Scientist: The target is a Rho termination factor N-terminal domain-containing protein from Bacteria candidate phyla. Its sequence is: MANIQLIQSKLSQELRQIASEYSISDSFLENKPELISMILKSKSMEAKKEKQSWFDLLPVMSPEQMEKLVDILTREQQKLVEIEKKYEQKKIDVINNYVQRFNESSYQNKIFQLKQNEAIHEQKDAEEADQLLNNL

The starting design is a 64-residue minibinder: SYMPQYLAELARLKRLKAELKAFKKAGDTDDAAPTAEKVELSEMKIDMLGRKVKIEIKKALNNN

Here is the predicted structure of the unmutated complex.
Amino acid sequence: MANIQLIQSKLSQELRQIASEYSISDSFLENKPELISMILKSKSMEAKKEKQSWFDLLPVMSPEQMEKLVDILTREQQKLVEIEKKYEQKKIDVINNYVQRFNESSYQNKIFQLKQNEAIHEQKDAEEADQLLNNL
Amino acid sequence: SYMPQYLAELARLKRLKAELKAFKKAGDTDDAAPTAEKVELSEMKIDMLGRKVKIEIKKALNNN
């Protein structure tokens, strides 16, 4: 079980509940909270057992091994950020397409009304001309 | 002892490498990239555990 006070002080709010489910050394929560966060966020170690095994191995890792793990997880985090940005842009594109189609429909309705008004005026002008000719 | 973890991870790496090879052959880059990262993590864990197991074996042999 992880130290709840350290989790609250060292980890971001969205990770606090998840982190409490693991056994994490106080030393690493205090001194390397960013590494703990990267392990918790990792999709390459999604299983709870796999994340716990990495937490269990941290105390026996050399500094070189720890730097290698940080490098791997940092590259994963960068890819996840790129994927999130693509997803957000697709949502924006869908919204913009809906707004554009709605505006185009409104514009076409206005054009249709103007064309109908022109036809009505042409018909009335023709009727007035006919009336004038007949009164002659 | 680190031996059970080491043997389990060796089996897992074999499976992950087979999956990666299959995804690459199929041209499935969306599945290949995450699998390649899992392979990299597994290889690192195996290197770490292997060093620990080697020490355990040496200690057992020196007790004779």

Where does it sit?

Colleague: On a mostly helical site, where the binder's second helix covers the target's hydrophobic W54, L57, L69 and I72, with charged residues nearby. Structures and outcomes are all computed, each effect being judged by a prediction model's score for the interface, with no lab measurement.

Scientist: What does M48->V do to the binder?

Colleague: It brings a large predicted gain and becomes the baseline. Methionine lies against the target's L57, M61 and Q65, while valine keeps M61 and Q65. A compact side chain may fit more easily, though the contacts alone don't explain the gain.

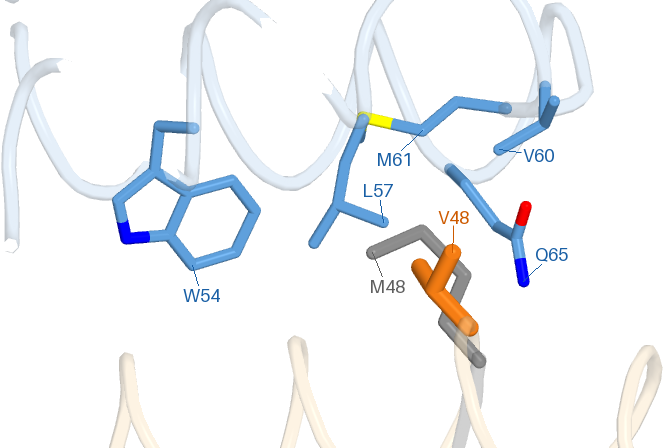
M48->V near target L57, M61 and Q65, with the old side chain gray, the new one orange and target residues blue. Here and below, any dashes link polar atoms that lie close in one sampled model; the text counts only contacts that most of the models share.

Scientist: And Y2->R with L41->F?

Colleague: That mutant ranks lower. Position 2, in the first helix, only grazes the target either way. At 41, leucine meets the target's M45, W54 and I72, and phenylalanine trades W54 for S44, L69 and L73. Either change could be responsible.

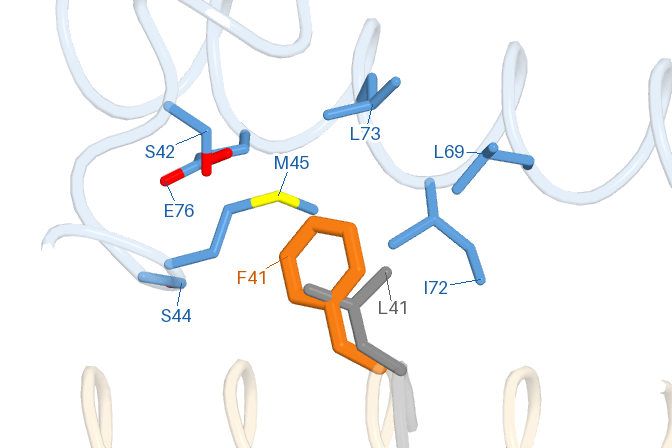
L41->F among target S44, M45, L69, I72 and L73.

Scientist: How about E37->D with K45->D?

Colleague: A large predicted loss. In the baseline, binder E37 rests against the target's like-charged E76. Binder K45 forms a salt bridge with target E50, hydrogen-bonds to S53 and lies along W54 and L57. The mutant can't be placed reliably, so its contacts are unknown.

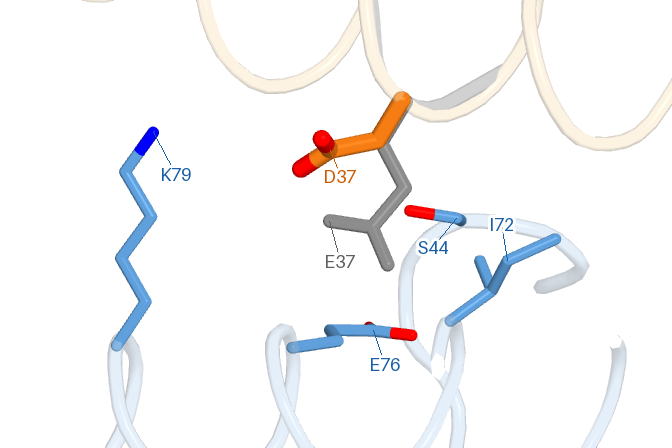
E37->D laid onto the baseline pose, near target S44 and E76.

Scientist: What about K45->V alone?

Colleague: It is expected to reduce affinity sharply, and no dependable pose emerges. Valine is hydrophobic, but lacks lysine's reach and charged tip, which probably matter for the target's E50 and S53.

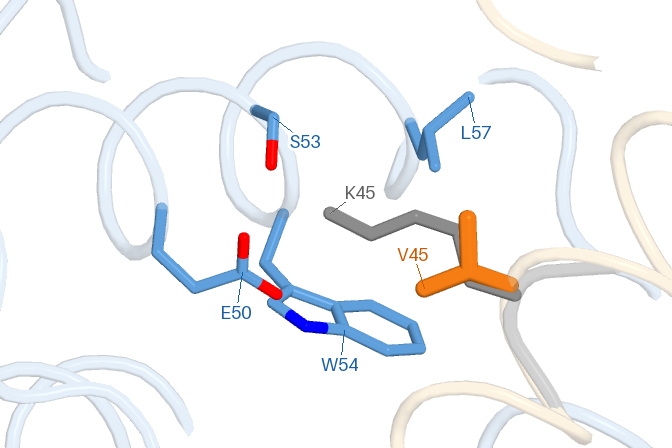
K45->V laid onto the baseline pose, beside target E50, S53, W54 and L57.

Scientist: L41->V together with V48->L?

Colleague: Far inferior by the score, with the binder's position left uncertain. Valine may fall short of the target's M45, W54 and I72, or leucine may crowd its M61 and Q65; this pair can't separate the two.

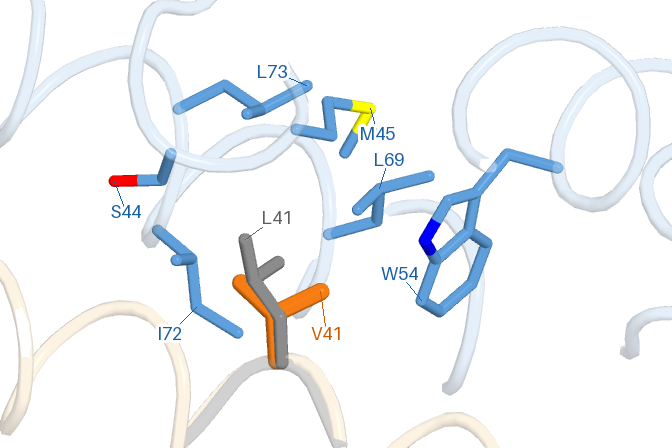
L41->V overlaid on the baseline pose, by target M45, W54 and I72.

Scientist: Suppose L41->F comes with E40->A.

Colleague: That ranks about level, so the baseline stays. Alanine gives up binder E40's salt bridge to target R75 and only brushes I72, while phenylalanine again leaves target W54 for S44, L69 and L73. Binder E37 also loses its close approach to the charge of target E76, so gains and losses may cancel.

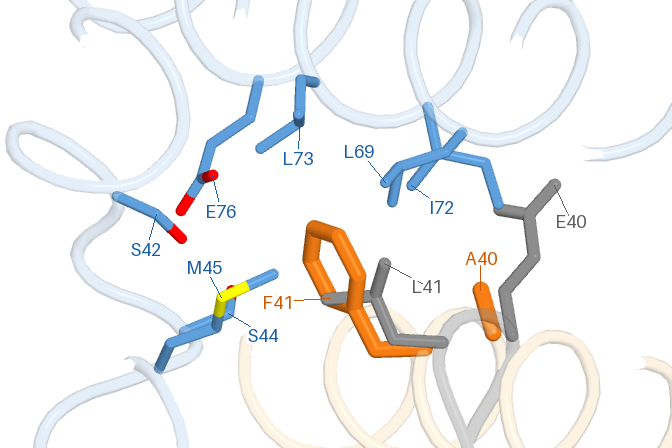
L41->F and E40->A near target M45, L69, I72 and L73.

Scientist: What happens with R12->L and E40->L?

Colleague: Predicted affinity is essentially unchanged, and neither change is kept. The salt bridges to the target's E50 and R75 both disappear, while binder L40 still touches target I72. Those bridges seem dispensable, as ion pairs exposed to water often are.

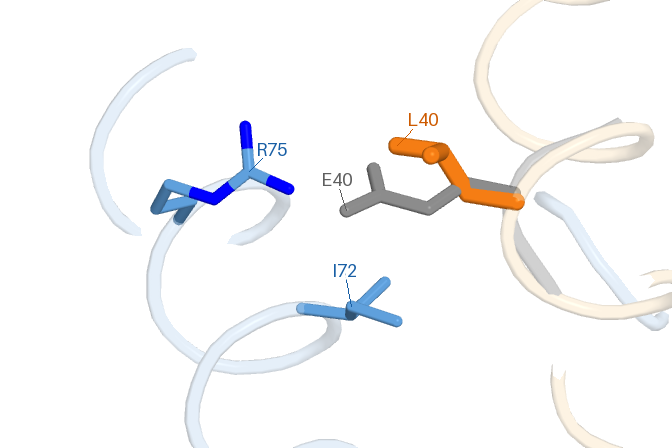
E40->L beside target I72 and R75.

Scientist: And K45->D by itself?

Colleague: It ranks far lower, with no trustworthy pose. Aspartate would bring a negative charge toward target E50 and remove the long carbon chain lying on W54 and L57. This change is enough for a large loss without E37->D.

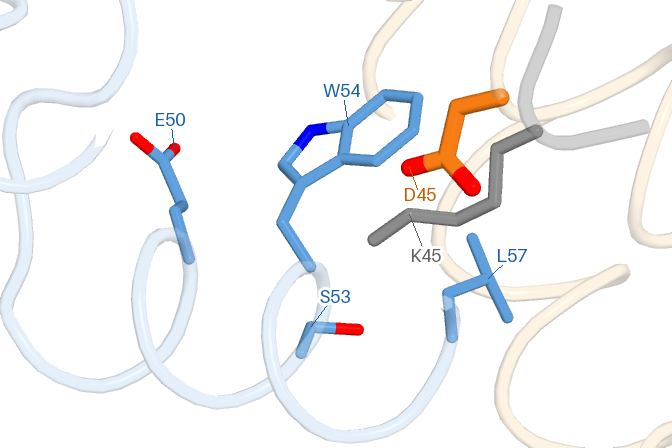
K45->D with target E50, S53, W54 and L57.

Scientist: What does R12->N do?

Colleague: It makes no real difference to the score and isn't carried forward. Asparagine has no lasting target contact, and both binder R12's and K45's salt bridges to target E50 are lost. That suggests K45's value goes beyond its ion pair.

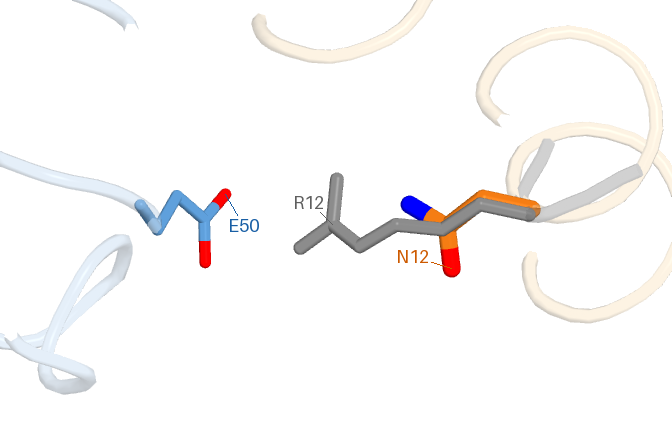
R12->N near target E50.

Scientist: How does K45->H fare?

Colleague: It is a predicted loss. Histidine keeps the hydrogen bond to target S53 and the contact with W54, but lets go of E50 and L57. New contacts from binder Q5, E37 and K38 to target S53, the E76 backbone and E46, respectively, apparently don't compensate.

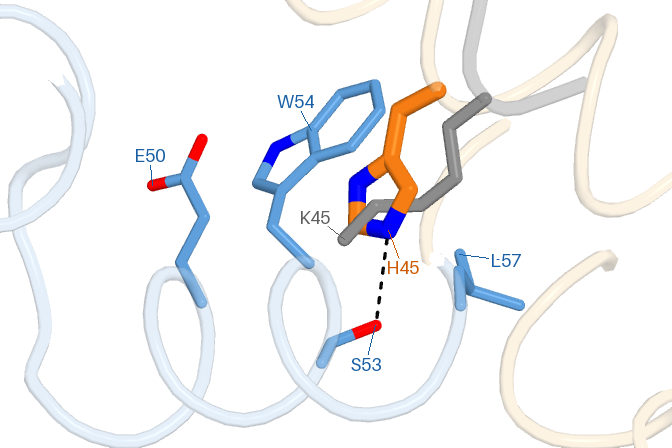
K45->H beside target E50, S53, W54 and L57.

Scientist: K45->Y with D47->H?

Colleague: The pair is expected to reduce affinity greatly, and its placement is unresolved. Binder D47 only skims target Q65 in the baseline, so suspicion falls on replacing the well-connected lysine, though this mutant can't establish that.

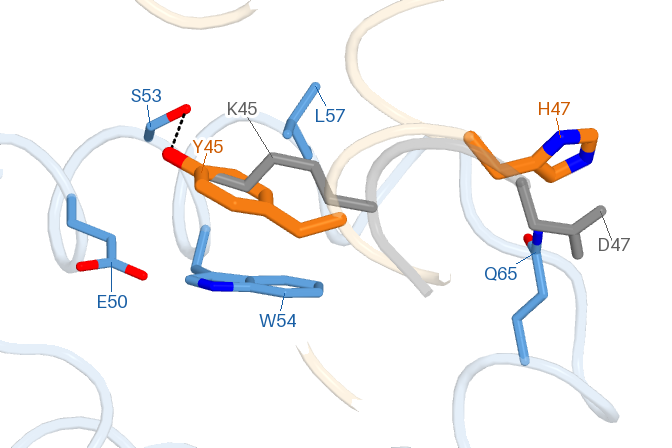
K45->Y and D47->H near target S53, W54 and Q65.

Scientist: Then K45->Y on its own?

Colleague: Also far inferior by the score and without a reliable pose, so the loss doesn't require D47->H. A bulky, rigid ring probably can't follow lysine's path along the target's W54 and L57 while bonding to S53.

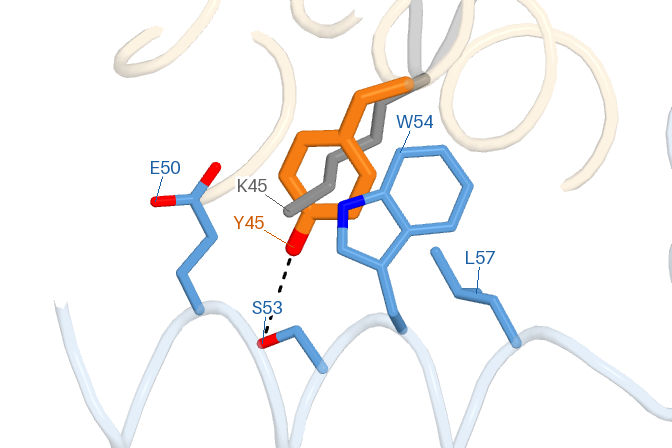
K45->Y among target E50, S53, W54 and L57.

Scientist: What about L41->V with R51->M?

Colleague: That mutant ranks far lower and finds no convincing position. Binder R51 hardly reaches the target's S62 and Q65, whereas L41 nestles against its M45, W54 and I72. Both mutants carrying L41->V fare badly, which points to the shorter side chain, although neither isolates it.

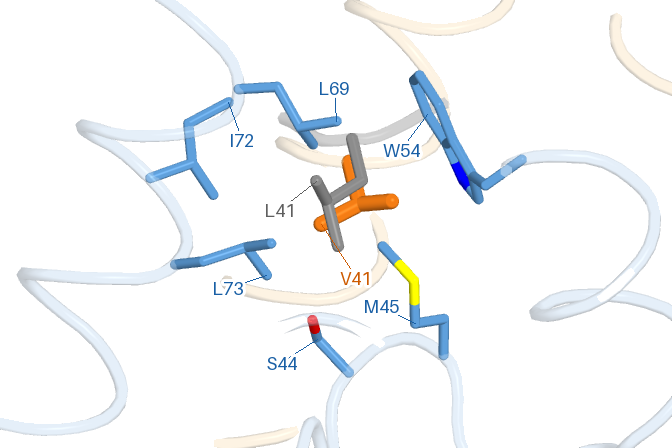
L41->V near target M45, W54 and I72.

Scientist: And V48->T?

Colleague: A large predicted loss. Threonine and binder R51 both gain hydrogen bonds to target Q65, but valine's packing against target M61 and Q65 goes. Since threonine is about valine's size, the likely problem is a hydroxyl in a spot that suits a methyl group.

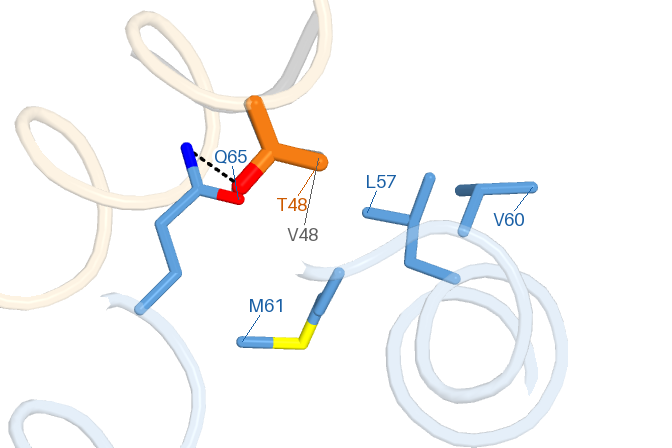
V48->T beside target M61 and Q65.

Scientist: What does M44->L give?

Colleague: It is expected to enhance affinity greatly, and joins V48 in the baseline. Leucine retains methionine's contacts with the target's W54, K68, L69 and Q65, though here not I72. The contacts don't explain the gain; perhaps the less flexible leucine pays less to settle into place.

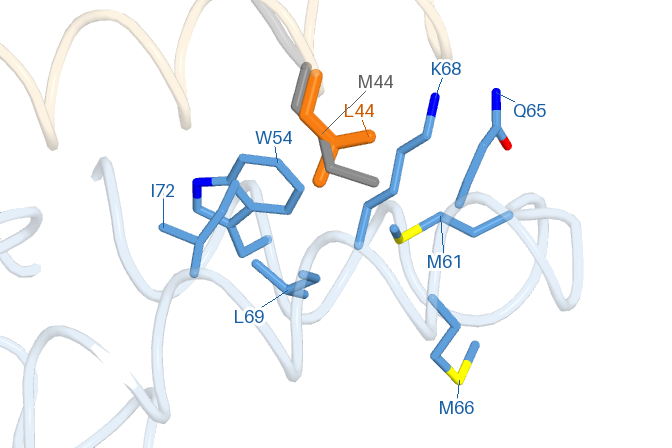
M44->L among target W54, Q65, K68, L69 and I72.

Scientist: From there, L44->E?

Colleague: Inferior by the score, so leucine stays. Glutamate still meets the target's W54, Q65 and K68 but loses L69, and binder L41 comes away from target W54. A charge seems ill suited to this hydrophobic patch, even with target K68 close by.

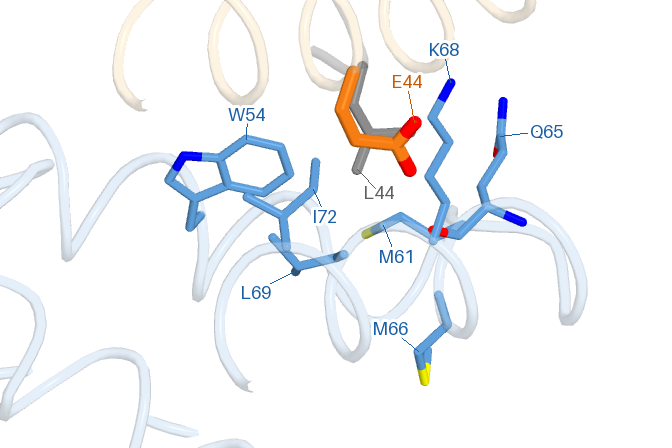
L44->E near target W54, Q65, K68 and L69.

Scientist: How about P34->M with E37->I?

Colleague: A predicted gain, and both enter the baseline. Proline scarcely meets target S44, whereas methionine lies against the target's E76, K79, L80 and I83. Isoleucine gives up glutamate's hydrogen bond to target S44, but rests on R75 and E76 without a repelling charge. Binder D30 also gains salt bridges to target K79 and K86 and touches I83. Broader packing and relieved repulsion may both help, but their shares are unknown.

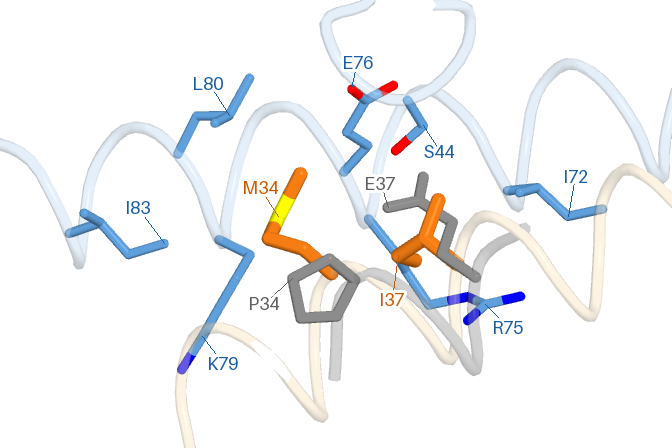
P34->M and E37->I by target R75, E76, K79, L80 and I83.

Scientist: And R12->I with E40->K?

Colleague: It roughly ties with the baseline, which stands. Isoleucine loses the bridge to target E50. Lysine still touches target I72 but puts a positive charge near R75, so even charge reversal seems tolerated at 40.

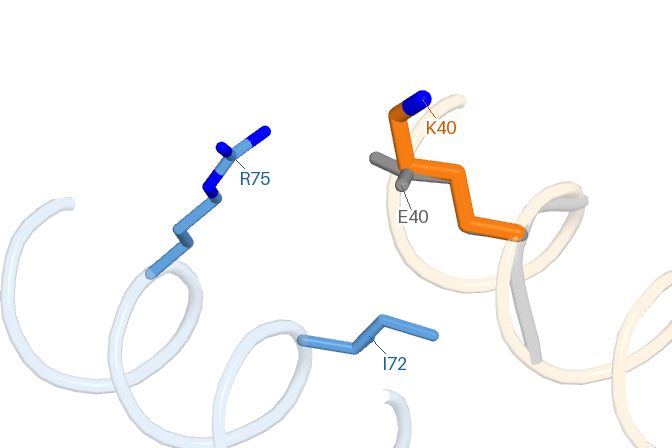
E40->K beside target I72 and R75.

Scientist: Which design ranks highest overall?

Colleague: The one carrying P34->M, E37->I, M44->L and M48->V, which ranks far above the start and has a confidently predicted interface: SYMPQYLAELARLKRLKAELKAFKKAGDTDDAAMTAIKVELSELKIDVLGRKVKIEIKKALNNN

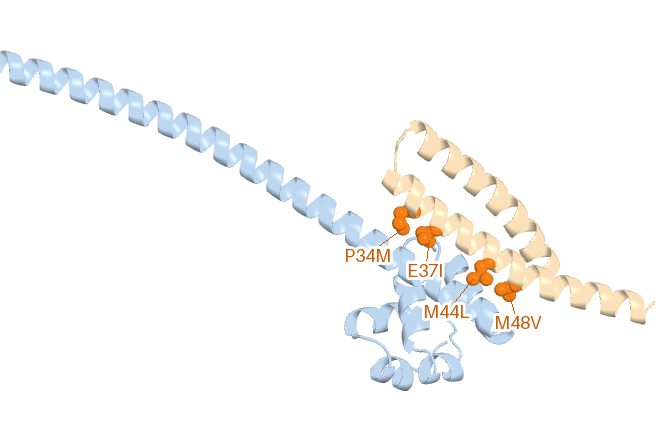
The whole final complex, with the target pale blue, the binder pale orange and side chains that differ from the start as orange spheres.

Scientist: So what does this target want from a binder?

Colleague: The predictions favor a helix with well-sized hydrophobic side chains: leucines at 41 and 44 around the target's W54 and I72, and valine at 48 against its M61. They favor lysine at 45, which combines packing on target W54 and L57 with a hydrogen bond to S53. Methionine at 34 and isoleucine at 37, taken together, extend the interface toward target I83.

Binder positions 12 and 40 appear permissive despite their salt bridges. The predictions argue against replacing K45, putting glutamate at 44 or threonine at 48, and probably against shortening L41.